# Substitutions in a minibinder against a Caenorhabditis brenneri BTB domain-containing protein

The target is a BTB domain-containing protein from Caenorhabditis brenneri.

Target sequence: MFDFIERDGRSFFGHKQIVKLQSKMISDKDWIRVPKSITVEELCVFLQVTHGVRLQLTAKELKRTIEIASRFGFINTVRYCEQQLIKKDEQSKLKLTRKIKLAVKFKLERYLNHLIKQIKSPERLMRILKRLKIEKLSSESMKTFVGKYLELIDI

Starting minibinder: MESLEEKRREFLMRLLKFLLKFFDKGEPPDKDQVIKEMERLAEIIDPSDDPEFYKEFQEIIERLLQ

All structures and binding effects described here were computed, and none was measured.

## Along the first helix

The first design made the substitutions E5Q and L19Y in the starting binder, which served as the template, and predicted affinity was far lower. E5 had hydrogen-bonded to target S139, while L19 had rested against target M126 and Y149. No reliable bound structure emerged, so the new contacts were unknown.

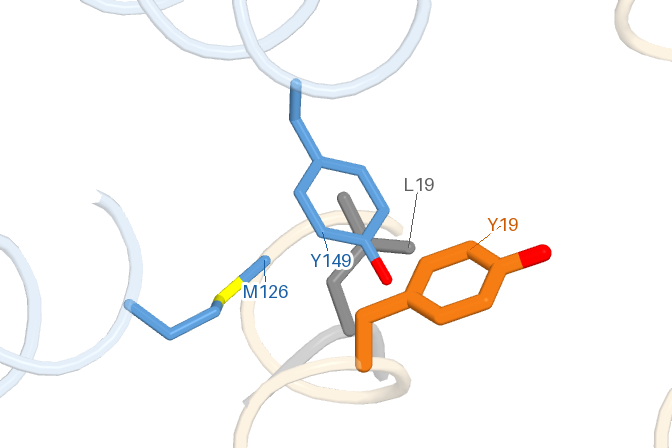
L19Y near target M126 and Y149, with the old side chain gray, the new one orange and target residues blue. The close-ups each come from a single predicted structure, whose polar contacts are dashed; the text follows the consensus of the predictions, so the two can differ.

With E5F and L19H, predicted binding was again greatly reduced, and the binder could not be placed with confidence. Both designs put a polar aromatic ring at a hydrophobic contact, a possible cause, but both also changed E5.

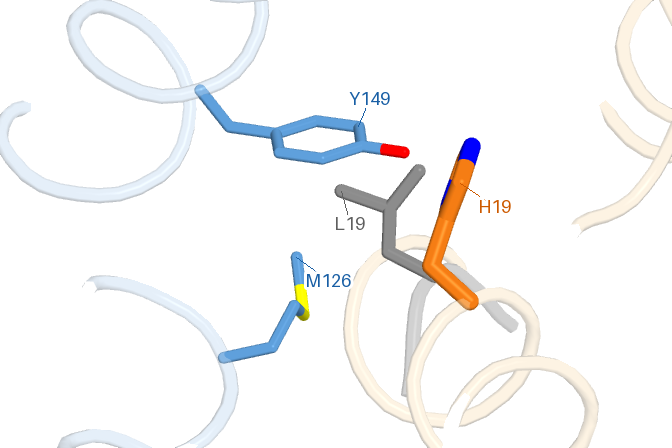
L19H beside target M126 and Y149.

R9I with F23S was far inferior by the score. R9 had hydrogen-bonded to the backbone of target E135 and L137, which isoleucine's side chain cannot do, and I9 only grazed target S139 and M142. S23 exchanged the ring's packing against target M126, R127 and K130 for a hydrogen bond to K130. Either loss could have mattered.

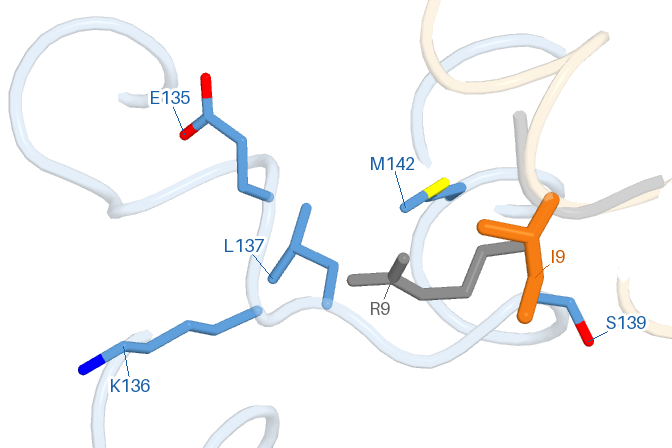
R9I with target E135, L137, S139 and M142.

E5N alone lowered predicted affinity. Asparagine still hydrogen-bonded to target S139, but binder L12 lost contact with that serine, and binder L16 with target I134. The shorter, neutral side chain may have kept its bond at the expense of the helix's fit.

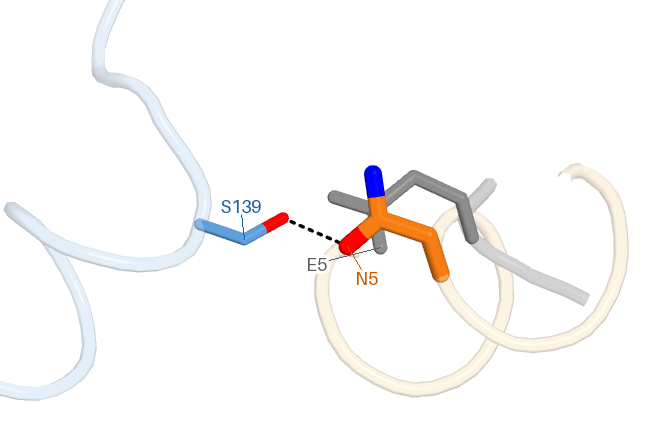
E5N next to target S139.

The modelled interface deteriorated with K17L and P29T. L17 packed against target I134 but gave up lysine's salt bridge to target E135. In the loop after the first helix, T29 lacked the backbone hydrogen bond that P29 had made to target Y149, perhaps because proline had held the loop in shape.

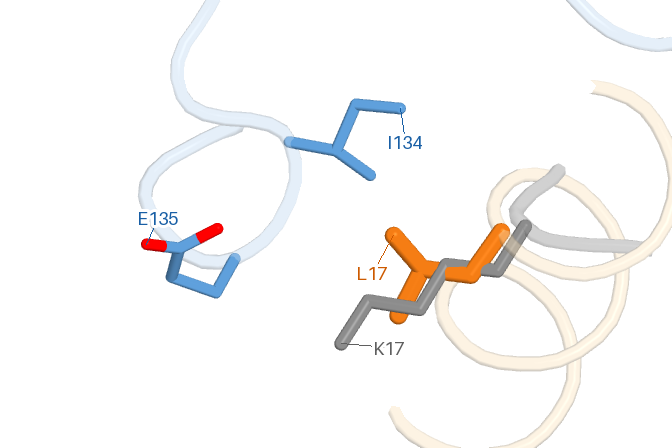
K17L beside target I134 and E135.

Predicted affinity decreased with L12M. Leucine had lain against target S139, M142 and K143, whereas methionine touched M142 and V146. Hydrophobicity alone was evidently insufficient, and the flexible chain seemed to cover this patch less well.

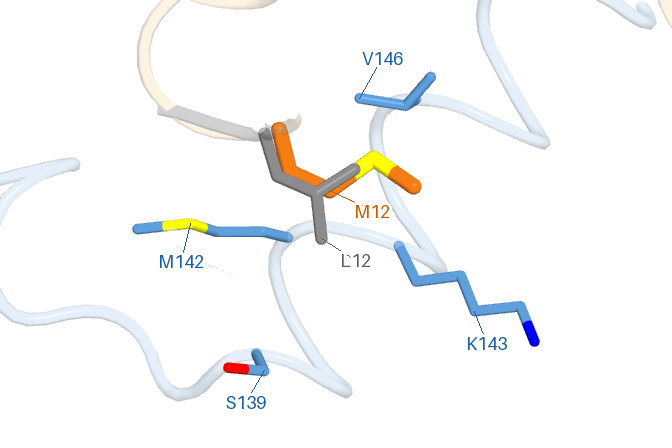
L12M among target S139, M142, K143 and V146.

## The third helix and the hydrophobic face

The next design carried R63E, and predicted binding was improved. R63, in the third helix, had only brushed the target around L150. Glutamate formed a salt bridge with target K143, which binder E56 relinquished. Binder I60 left target L150, while binder R8, L16 and K17 gained packing against target S139, L129 and I134, respectively. An acid probably suited the nearby lysine better than another positive charge did. This design became the template.

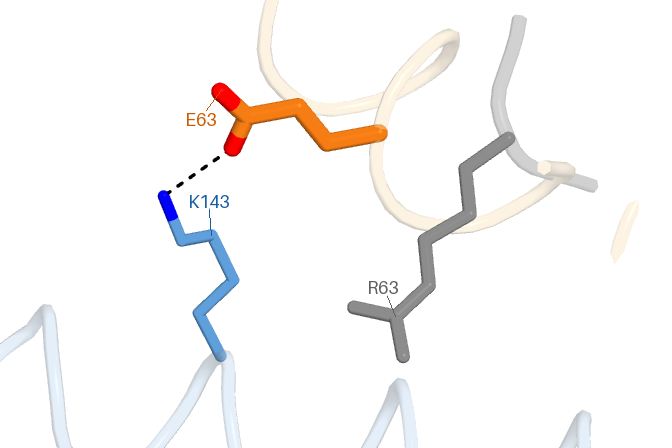
R63E near target K143, with the old binder overlaid on the new pose.

L19I with F23N left predicted binding essentially unchanged. I19 kept leucine's contacts with target M126 and Y149 and added V146. N23 retained target M126 and K130 but lost E123 and R127. The ring at 23 therefore seemed dispensable, at least alongside I19. The template was retained.

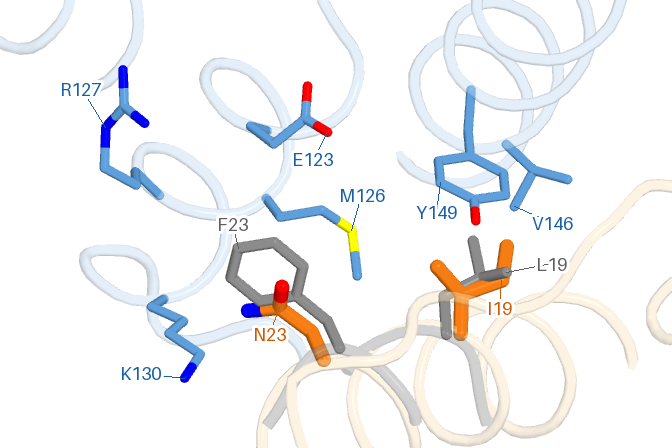
F23N and L19I with target E123, M126, R127, K130, V146 and Y149.

Predicted affinity fell sharply with R8E and L16F. E8 paired with target K143 but gave up arginine's hydrogen bond to target S139 and salt bridge to target E140. F16 touched the same target residues as leucine: L129, I134, M142 and V146. Binder E5 also lost its bond to S139. Disruption around the serine or crowding by the ring could have explained the result.

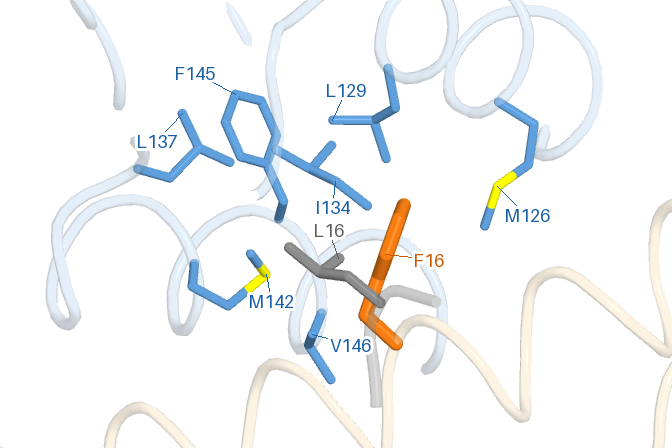
L16F among target L129, I134, M142 and V146.

Combining L19I with I60K gave a far inferior score. I19 still met target M126 and Y149. I60 had made no persistent target contact in the template, and K60 scarcely reached target G147. Because L19I had been tolerated earlier, suspicion fell on the lysine, which may have disturbed the binder's own packing or brought positive charge too near target K143.

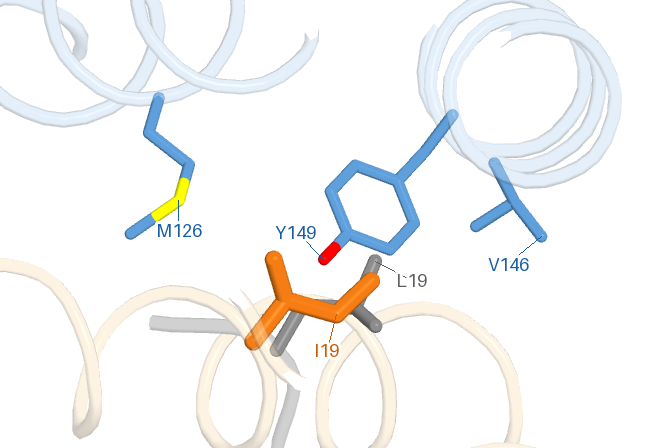
L19I beside target M126, V146 and Y149.

L16I with the reversion E63R reduced predicted binding. Isoleucine, which branches closer to the backbone, kept target I134, M142 and V146 but missed L129. R63 lost the salt bridge to target K143. The result agreed with the earlier preference for glutamate, leaving the effect of I16 uncertain.

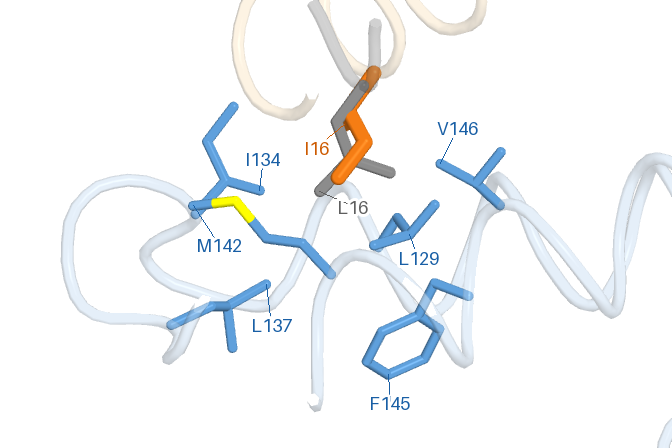
L16I with target L129, I134, M142 and V146.

For R8Y with E63A, predicted affinity was lower. Tyrosine lost arginine's polar bonds to target S139 and E140, and alanine could not pair with target K143. Binder E5, R9 and L12 also lost contact with S139, suggesting that this end of the helix had loosened.

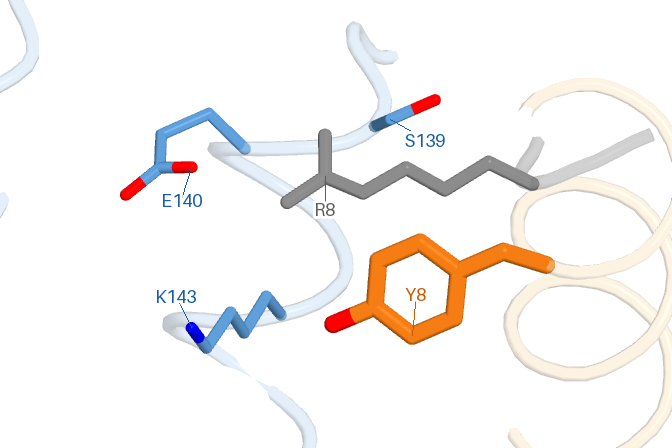
R8Y near target S139, E140 and K143.

## Both ends of the first helix and the adjoining loop

F23Y made no appreciable difference to predicted affinity, and the template stayed. Tyrosine kept target M126 and K130 while losing E123 and R127, as asparagine had. Those outer contacts apparently contributed little.

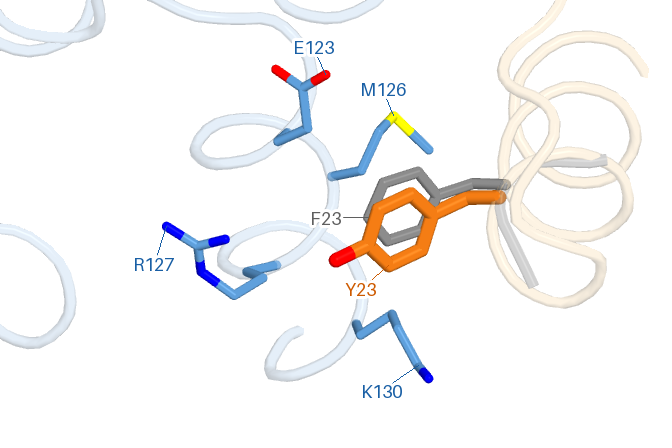
F23Y with target E123, M126, R127 and K130.

With L12F and L65Q, the modelled interface improved. F12 left target S139 but, unlike the earlier methionine, held both M142 and K143, where a flat ring could lie against their long side chains. L65 had hardly touched target L150, and Q65 made no lasting contact. Binder E5 gained a hydrogen bond to the backbone of target S139, and binder E56 regained target K143, although binder L16 and L20 lost target I134. The ring was a plausible cause but was not tested alone. Both substitutions entered the template.

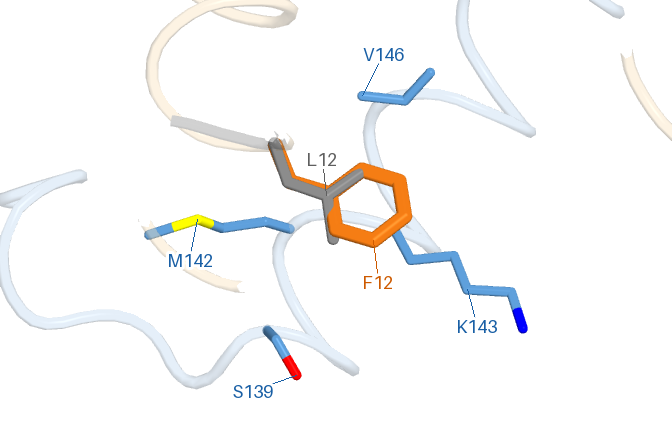
L12F among target S139, M142, K143 and V146.

E5L with F23S greatly decreased predicted affinity. Leucine could make none of glutamate's hydrogen bonds to target S139, and S23 touched only target M126, losing E123 and K130. Both ends of the helix thus lost contacts together.

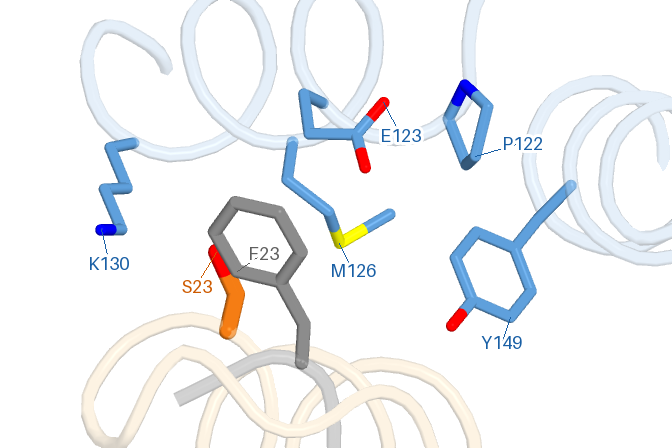
F23S near target E123, M126 and K130.

F23R was inferior by the score. Arginine kept target M126 but placed its positive charge near target K130, and neither it nor binder L20 packed against that lysine any longer. Repulsion would explain why arginine fared worse than neutral tyrosine had.

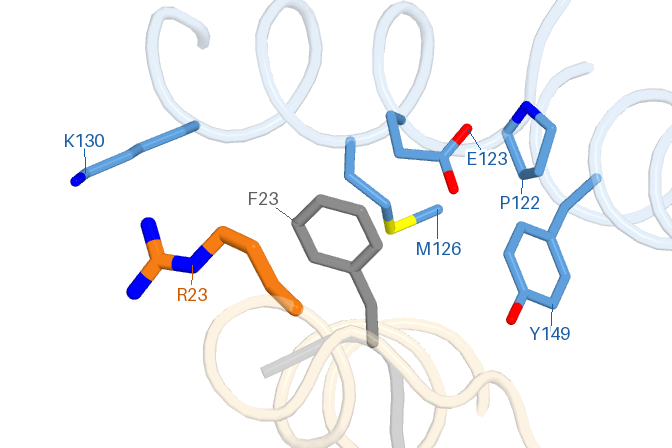
F23R beside target E123, M126 and K130.

Predicted binding was reduced by R9M with D30S. Methionine kept target S139 but lost S138 and the hydrogen bonds to the backbone of target E135 and L137. D30, in the loop, had only skimmed target I155, and S30 made no stable contact. Losing the arginine seemed the likelier cause.

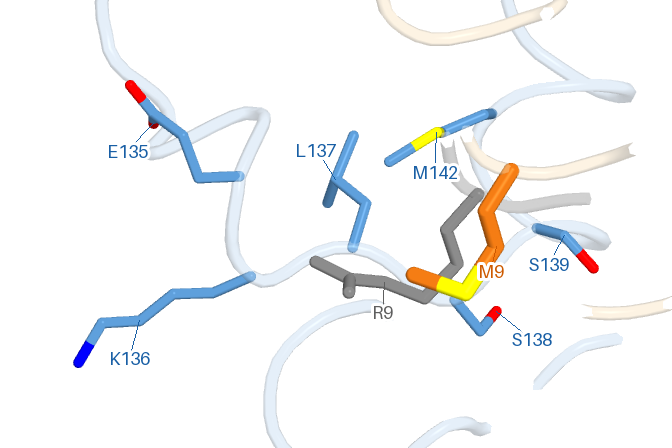
R9M with target E135, L137, S138 and S139.

The modelled interface deteriorated markedly with L15W and F23I. Tryptophan extended leucine's contact with target V146 to Y149 and L150, while I23 kept target M126 and K130. However, binder L20 lost target M126, and binder E5 its bond to the backbone of target S139. The bulky indole may have displaced the helix, though the isoleucine could also have been responsible.

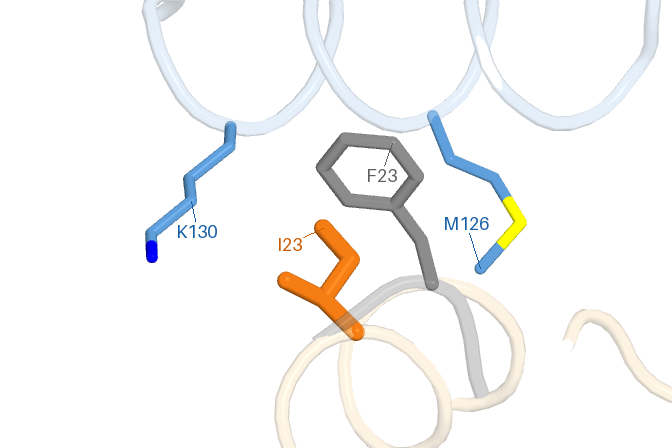
F23I near target M126 and K130, with the old binder overlaid on the new pose.

P28L with Q66N increased predicted affinity. In the loop, P28 had touched target I153, whereas leucine packed against target P122 and E123. Binder R9 also gained target M142. Neither residue at the binder's terminal position 66 contacted the target steadily, so the new loop packing was the more plausible explanation, though it was not isolated. Both substitutions were kept.

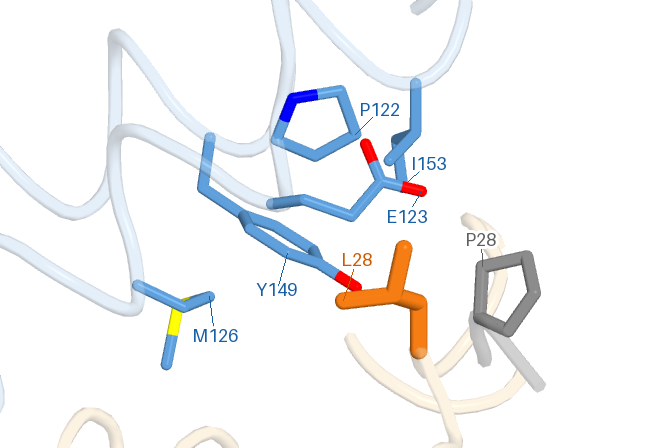
P28L with target P122, E123 and I153.

## What the target favors

That design was the best overall and far superior to the starting binder by the score. It carried L12F, P28L, R63E, L65Q and Q66N, and its interface was predicted with confidence.

Final sequence: MESLEEKRREFFMRLLKFLLKFFDKGELPDKDQVIKEMERLAEIIDPSDDPEFYKEFQEIIEELQN

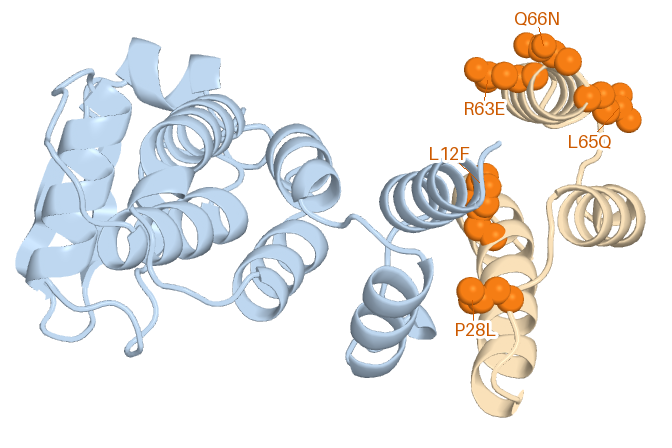
The final complex, with the target pale blue, the binder pale orange and side chains that differ from the start as orange spheres.

The predictions favored a first helix with a hydrophobic face: binder F12, M13, L15, L16, L19 and L20 covered target M126, L129, M142, V146 and Y149. Polar residues flanked it, with binder E5 bonding to target S139, R9 to the backbone of target E135 and L137, and D24 to target K130. Position 23 accepted phenylalanine or tyrosine, and asparagine alongside I19.

Beyond that helix, the favored binder had L28 against target P122 and E123, P29 bonded to target Y149, and V34 and L64 on target L150. It also offered acidic residues near target K143. E63 was the only gain traced to a single substitution, although E56 held the salt bridge in the final model.

The predictions disfavored asparagine at 5, methionine at 12 and arginine at 23 or 63. Less certain, because they came from paired substitutions, were the cautions against replacing R8, R9 or P29, placing rings at 15, 16 or 19, shrinking 23 to serine, and introducing lysine at 60.